# Antibody replacements against an FAD-dependent oxidoreductase

The target is an FAD-dependent pyridine nucleotide-disulfide oxidoreductase from Actinomycetes, or possibly one domain of it.

Target sequence: MKGQPMVSETHVRELLESSYEDAHLILEMGQLSVIDGASAEKDESALVVATARELRESHDVAHVNDEELTSIAALLDDRIAKLGA

Starting antibody Fv, numbered sequentially along each chain: VH: DVQLQESGPSLVKPSQTLSLTCSVTGDSIGLNFWSWIRKFPGNRLEYMGFVNYGGKAKYNPSLKSRISITRDTSKNQYYLDLNSVTTEDTATYYCANENGEYWGQGTLVTVSA VL: DIVLTQSPATLSVTPGNSVSLSCRASQSVDMYLHWYQQKSHESPRLLIKYASFRDSGIPSRFSGSGSGTDFTLSINSVETEDFGMYFCQQSYSAPDTFGGGTKLEIK

Structure prediction before any mutation:
């Protein structure tokens, strides 16, 4: 059941615009954050929600507008809900 | 470009286990979750369940005691096992990625004595 | 389970005319309602995700609207390639469910 959205357009923009080579959006202790990929791989308590590389491969990031950011955020909310399966 | 393809038997006898494979090419089964959906005669679609990237699955309660969805990341494949089938399980079975953006071609499985 | 009721069951249209297809949910699904097209002998094709967002490559003559319980798929100026089945799907509450479909056929 989808209550309040966790992922915002700001999270998606932060992930795609990060200076890290392959930034990871992670969920840890109920909080979302964008960290570098090496740190995410070492953090056994973090659930990886998305990576910048994955999103760039599946979306035309050169033409991402606010509408597309909204749909990506909704996708990642769906993914988070299913990570708790 | 991502492609999915179902494979497995087209005919299964009642009480047996239906086992299908979804092969994914053009991408890994990485962070996605992957779903099985079936379409009964008469155009009724049923979402059967999914497996997430950590290997954890969730199933439609109508199937929970009979269904298993698993994955093998080294082969880029995920699997459906449906045990104790009856003729009511006759359907076209599809695998799909998380958003339903990519679907396999579908495979008709007939359950008949 | 959330029941999705699609109407009409069959919609006959002359190419060039516009149509609207209805999907009503038994309880709110917020924006988590998606539309698929399925032609004979083909797999479902995602058209609209999250009520109103066209999937990549979907022609602009397709549009979606609504939220909560009442959703509409609109096809402006139907083309001959558009005939087939249309399904809505909700992903708000497990298990995901599909509507019974609307058949769009040539008048």
């Amino acid at each position: 059941m989808k209550g309040q959205p966790m992922v915002s357009e700001t999270h998606v923009r932060e992930l795609l615009e990060s200076s890290y080579e392959d930034a990871h959006l992670i969920l840890e202790m109920g909080q979302l954050s964008v960290i570098d990929g090496a740190s995410a791989e070492k953090d056994e308590s973090a659930l990886v929600v998305a990576t910048a590389r994955e999103l760039r491969e599946s979306h035309d990031v050169a033409h991402v507008n606010d509408e597309e950011l909204t749909s990506i955020a909704a996708l990642l909310d769906d993914r988070i809900a299913k990570l708790g399966a | 470009d991502v492609q999915l393809q179902e494979s497995g038997p087209s005919l299964v006898k009642p009480s047996q286990t239906l086992s299908l494979t979804c092969s994914v090419t053009g991408d890994s089964i990485g962070l996605n979750f992957w779903s099985w959906i079936r379409k009964f005669p008469g155009n009724r679609l049923e979402y059967m369940g999914f497996v997430n990237y950590g290997g954890k699955a969730k199933y439609n309660p109508s199937l929970k005691s009979r269904i298993s969805i698993t994955r093998d990341t080294s082969k880029n494949q995920y699997y459906l096992d449906l045990n104790s089938v009856t003729t009511e399980d006759t359907a076209t079975y599809y695998c799909a990625n998380e958003n339903g953006e990519y679907w396999g071609q579908g495979t008709l499985v007939t359950v008949s004595a | 389970d959330i029941v999705l009721t699609q109407s009409p069951a069959t919609l006959s249209v002359t190419p060039g005319n516009s149509v609207s297809l209805s999907c009503r949910a038994s309880q709110s699904v917020d924006m988590y309602l998606h539309w698929y097209q399925q032609k004979s002998h083909e797999s479902p094709r995602l058209l609209i995700k999250y009520a109103s967002f066209r999937d990549s490559g979907i022609p602009s003559r397709f549009s979606g609207s609504g939220s909560g319980t009442d959703f509409t798929l609109s096809i402006n100026s139907v083309e001959t390639e558009d005939f087939g089945m249309y399904f809505c799907q909700q992903s708000y509450s497990a298990p995901d469910t599909f509507g019974g479909g609307t058949k769009l056929e040539i008048k």

Every structure and outcome here is a model's prediction about the interface; none comes from a laboratory measurement.

## Round 1

Heavy F50 rests against target K82 and A85, and heavy N99 against target L75. What happens with heavy F50->W and N99->Y?

The pair ranks far worse, so the start remains the working design. The model cannot place the antibody reliably. Both side chains grow, making crowding plausible, but neither can be blamed alone.

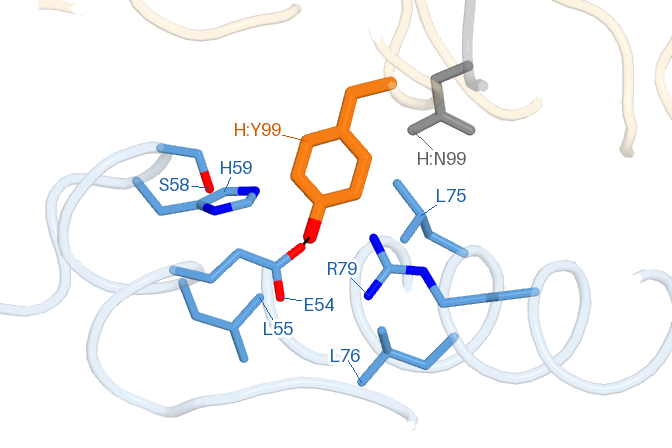
Heavy N99->Y near target L75 and R79, with the old side chain gray, the new one orange and target residues blue. Here and below, any dashes link polar atoms that lie close in one sampled model; a bond that most other predictions lack is treated as absent in the text.

## Round 2

Heavy S28, I29 and G30 make no lasting contact, while the backbone of light S91 hydrogen-bonds to target K2. How do heavy S28->T, I29->N and G30->P fare with light S91->T?

They are predicted to improve binding and enter the working design. Heavy T28, heavy N29 and light T91 gain hydrogen bonds to target E57, E54 and D78, respectively. Heavy P30 stays out of contact, and heavy D27 no longer sits near the like-charged target E57. Offering donors to acidic side chains probably helps, though no replacement is isolated.

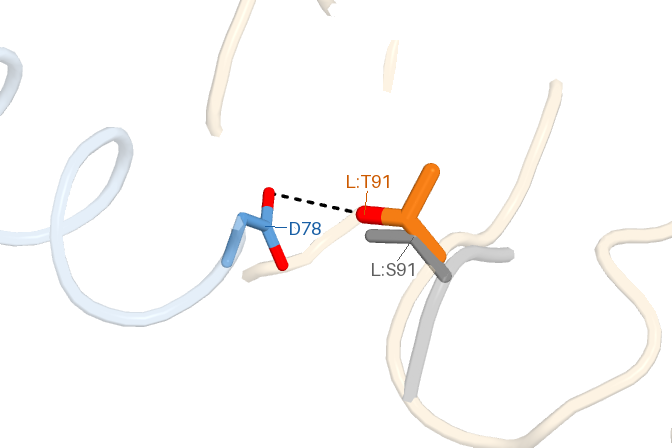
Light S91->T beside target D78.

## Round 3

Heavy F50 touches target K82; heavy Y53 hydrogen-bonds to the backbone of target V48 and leans on target L83. What follows from heavy F50->T and Y53->I?

This variant ranks far worse and is dropped. No dependable arrangement emerges, so contacts cannot explain the result. Short, branched side chains may fail to fill the space the rings leave.

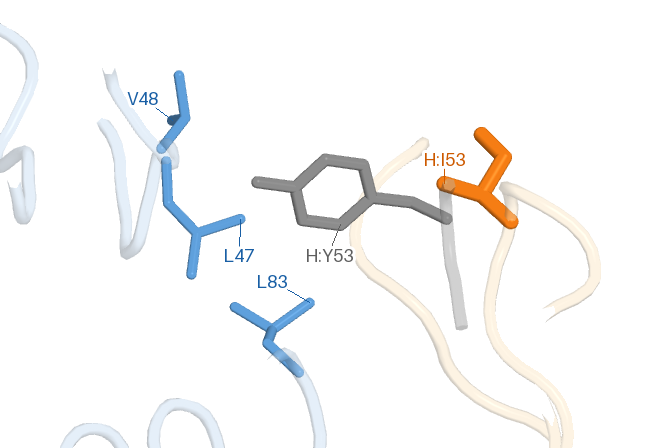
Heavy Y53->I with target L47, V48 and L83.

## Round 4

Light Y92 lies against target K2 and hydrogen-bonds to its backbone. What does light Y92->W do?

The ranking hardly moves, and tyrosine stays. Tryptophan also lies against target K2 and bonds backbone to backbone, which suggests the hydroxyl is dispensable.

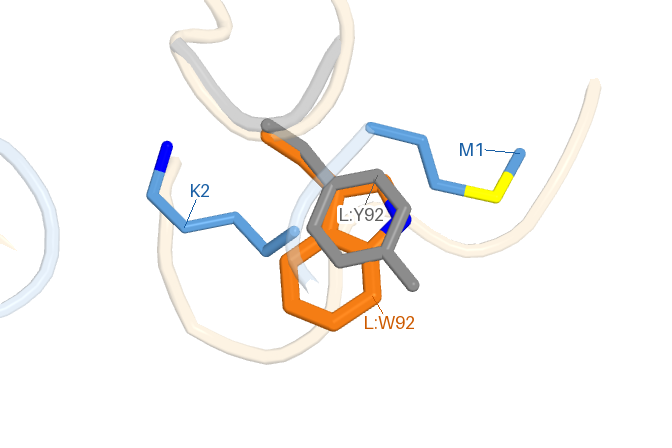
Light Y92->W beside target M1 and K2.

## Round 5

Heavy F50 and light Y92 each touch a target lysine, K82 and K2 respectively. How do the acidic replacements heavy F50->E and light Y92->D perform?

They are predicted to impair binding greatly and are discarded. Heavy E50 does form a salt bridge with target K82, while light D92 keeps only a backbone bond to target K2. A ring can cover lysine's hydrocarbon stem, and a charge pair may not repay the cost of stripping water from an acid.

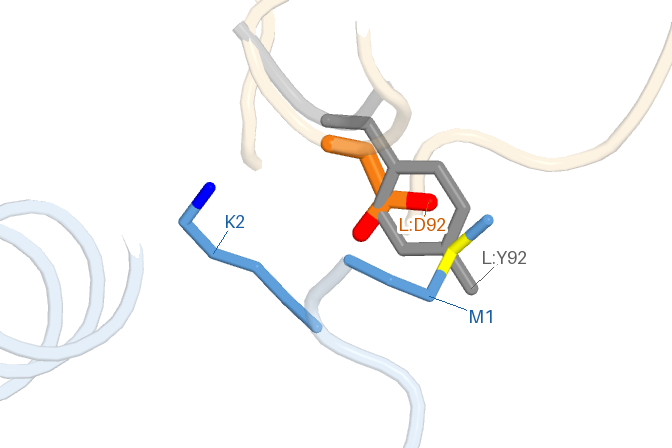
Light Y92->D beside target M1 and K2.

## Round 6

Heavy Y53 bonds to the backbone of target V48 and touches target L83. What happens when heavy Y53->F removes just the hydroxyl?

The design ranks worse, so tyrosine remains. Phenylalanine still touches target L83, but the hydrogen bond disappears. That bond is the likely difference, since a strand's exposed backbone needs a polar partner.

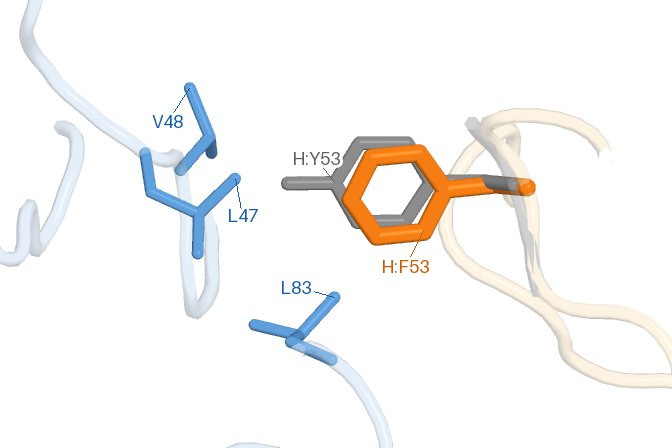
Heavy Y53->F with target L47, V48 and L83.

## Round 7

Heavy G54 has no consistent target partner. What is the effect of heavy G54->L?

This replacement is predicted to improve binding and joins the working design. Leucine reaches target L83, and heavy E98 regains contact with target L75. Covering more hydrophobic surface beside heavy Y53 probably explains the gain.

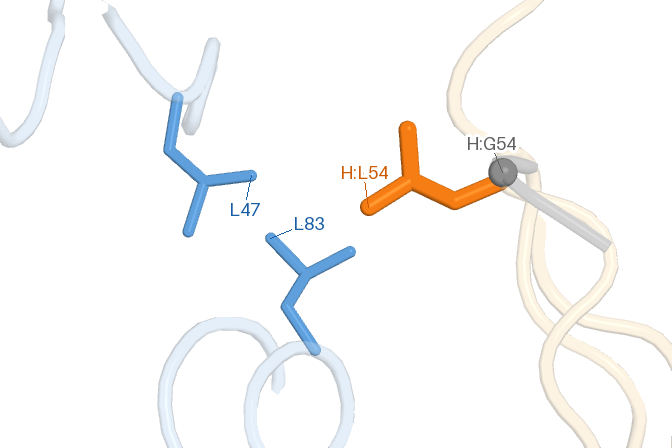
Heavy G54->L near target L47 and L83.

## Round 8

Heavy N29 hydrogen-bonds to target E54, heavy F33 touches target K82, heavy L54 touches target L83, and light F53 covers target E67, T70 and S71. What comes of heavy N29->H, F33->Q and L54->N with light F53->H?

The combination ranks far worse and is set aside. Heavy H29 bonds to target E57 instead, heavy Q33 and N54 only graze the target, and light H53 loses target T70. Heavy N52 also loses its bond to the backbone of target K82. Thinner nonpolar packing around target K82 and L83 is a plausible cause, though the effects cannot be separated.

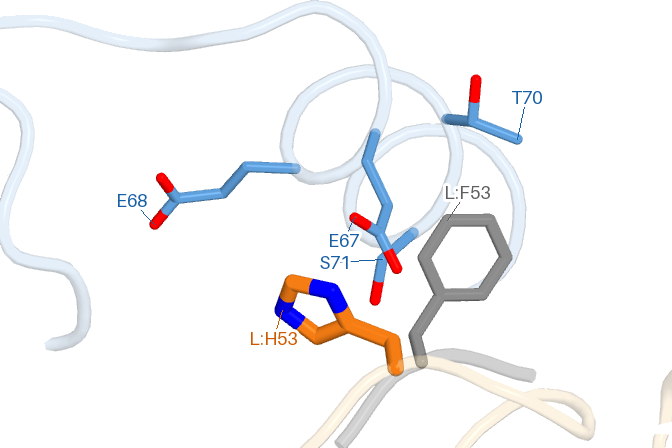
Light F53->H with target E67, E68, T70 and S71.

## Round 9

Heavy F50 meets target K82, while heavy Y53 touches target V48 and L83 and bonds to the V48 backbone. How do heavy F50->L and Y53->L compare?

The leucines rank far worse and are not kept. They still reach target K82 and L83, but heavy L53 loses target V48 altogether. Hydrophobicity alone seems insufficient, consistent with round 6.

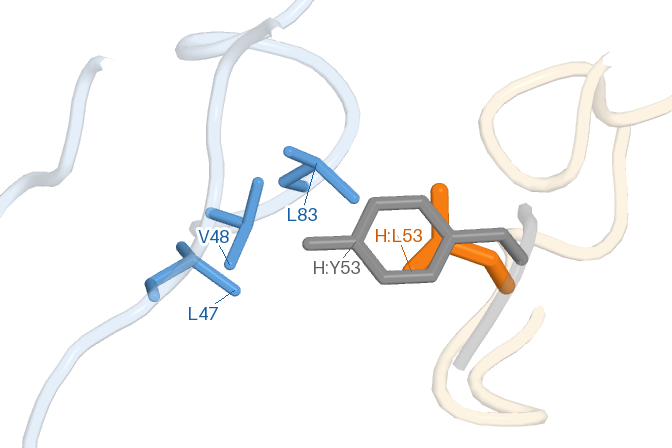
Heavy Y53->L with target L47, V48 and L83.

## Round 10

Light M31 touches target A74; light Y92 touches target K2 and shares a backbone bond with target M1. What about light M31->I and Y92->F?

Predicted binding is about the same, and the working design stands. Light I31 only brushes target A74, while light F92 touches target M1 and K2 and bonds to the K2 backbone. Light position 92 again appears to accept another aromatic ring.

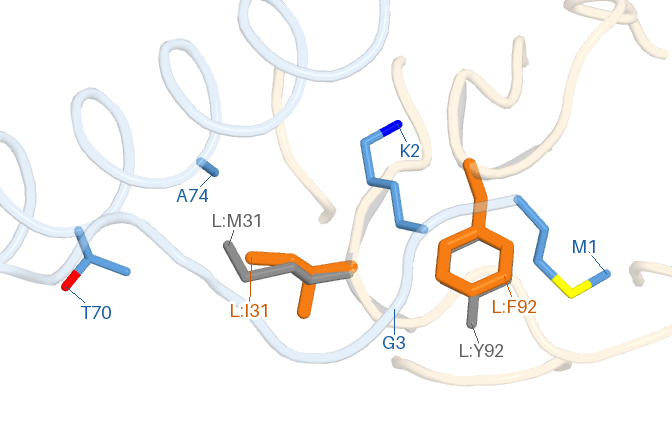
Light Y92->F and M31->I with target M1, K2, T70 and A74.

## Round 11

Light M31 sits against target A74, and light Y32 against target A74 and D78. What results from light M31->N and Y32->A?

The pair is predicted to impair binding and is dropped. Light N31 scarcely reaches target A74, and light A32 makes no lasting contact. Since round 10 tolerates looser contact at light position 31, the missing ring is the likelier cause.

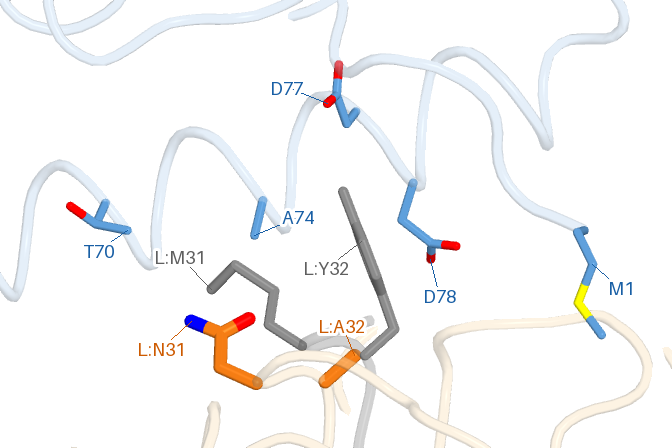
Light Y32->A and M31->N with target T70, A74, D77 and D78.

## Round 12

Light F53 spans target E67, T70 and S71. How does light F53->T fare?

It ranks about level and is not adopted. Threonine touches only target S71, and light Y32 and Y50 lose contact with target D78. Meanwhile, light S52 gains a hydrogen bond to target E67 and light M31 reaches target T70, so gains and losses may cancel.

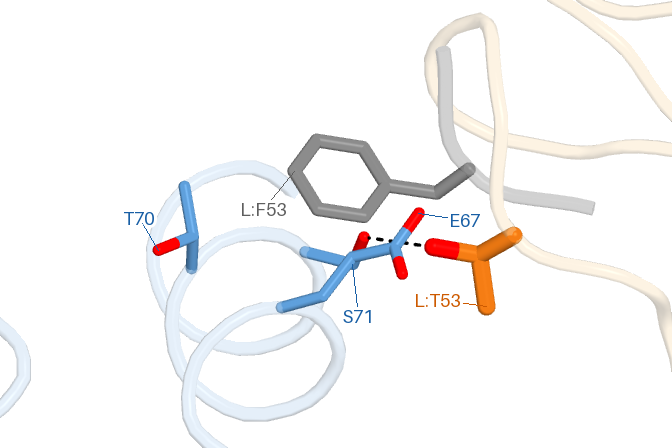
Light F53->T with target E67, T70 and S71.

## Round 13

Heavy N29 bonds to target E54, heavy L54 touches target L83, light Y32 covers target A74 and D78, and light Y92 meets target M1 and K2. What do heavy N29->V and L54->E do alongside light Y32->R and Y92->W?

Together they rank far worse, and none is kept. Light R32 forms salt bridges with target D77 and D78 but approaches the positive target K2, which light W92 still touches. Heavy V29 loses the hydrogen bond, and heavy E54 only skims target L47 and L83. Repulsion and lost contacts may outweigh the salt bridges.

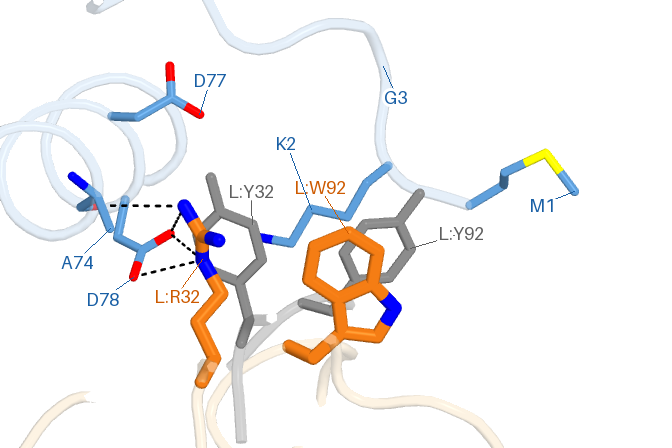
Light Y32->R and Y92->W with target K2, A74, D77 and D78.

## Round 14

Light Y32 rests on target A74 and D78, and light F53 on target E67, T70 and S71. What happens with light Y32->H and F53->T?

The pair ranks better and enters the working design. Light H32 keeps the packing and adds a hydrogen bond to target D78; light T53 touches target S71, and light S52 bonds to target E67. Because threonine alone is neutral in round 12, histidine probably supplies the gain, possibly in cooperation with it.

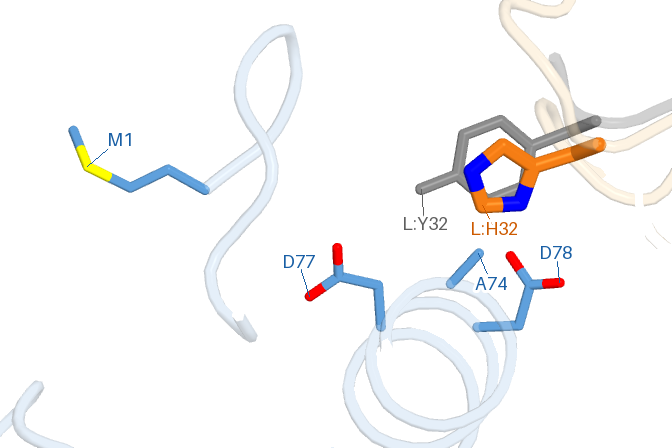
Light Y32->H with target A74, D77 and D78.

## Round 15

Heavy P30 has no regular target contact, and heavy N99 only grazes target L75. What do heavy P30->K and N99->P change?

The ranking is essentially unchanged, so neither is carried forward. Heavy K30 and P99 stay just as peripheral, while heavy E98 moves its salt bridge from target R79 to K82, apparently an even trade.

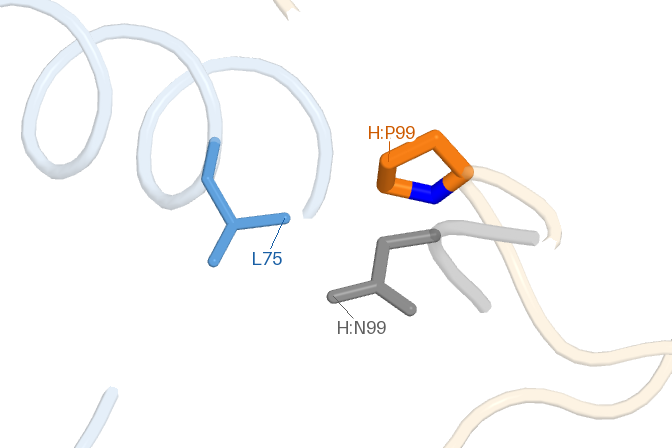
Heavy N99->P beside target L75.

## What this target wants

The best design overall comes from round 14 and ranks far better than the start, with a confidently predicted interface. It carries heavy S28->T, I29->N, G30->P and G54->L, plus light Y32->H, F53->T and S91->T.

Final sequence: VH: DVQLQESGPSLVKPSQTLSLTCSVTGDTNPLNFWSWIRKFPGNRLEYMGFVNYLGKAKYNPSLKSRISITRDTSKNQYYLDLNSVTTEDTATYYCANENGEYWGQGTLVTVSA VL: DIVLTQSPATLSVTPGNSVSLSCRASQSVDMHLHWYQQKSHESPRLLIKYASTRDSGIPSRFSGSGSGTDFTLSINSVETEDFGMYFCQQTYSAPDTFGGGTKLEIK

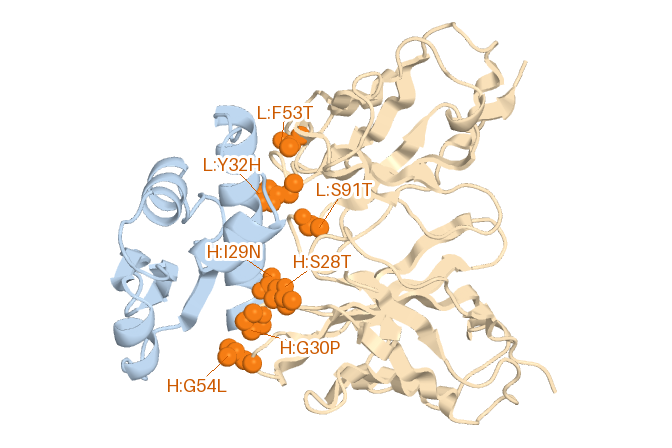
The whole final complex, with the target pale blue, the binder pale orange and side chains that differ from the start as orange spheres.

The predictions favor nonpolar cover over target K82 and L83, supplied by rings at heavy 33 and 50 and leucine at heavy 54. At heavy 53 they favor tyrosine, whose hydroxyl reaches the backbone of target V48. Heavy L31 also covers target V48, heavy N52 bonds to the backbone of target K82, and heavy E98 and light D96 pair with target R79 and K82, respectively.

Around the target's acids, they favor neutral hydrogen-bond donors: heavy T28 for target E57, heavy N29 for target E54, light S52 for target E67, and light H32, Y50 and T91 for target D78. Light 92 accepts each aromatic tried, and light 53 takes phenylalanine or threonine.

The predictions argue against removing the heavy Y53 hydroxyl. They also disfavor replacing heavy F50, making heavy 33 or 54 polar, and losing the ring at light 32, although that evidence comes only from combined replacements. Designs that trade rings for new salt bridges rank far worse, so the favored approach is to add hydrogen bonds while preserving the packing.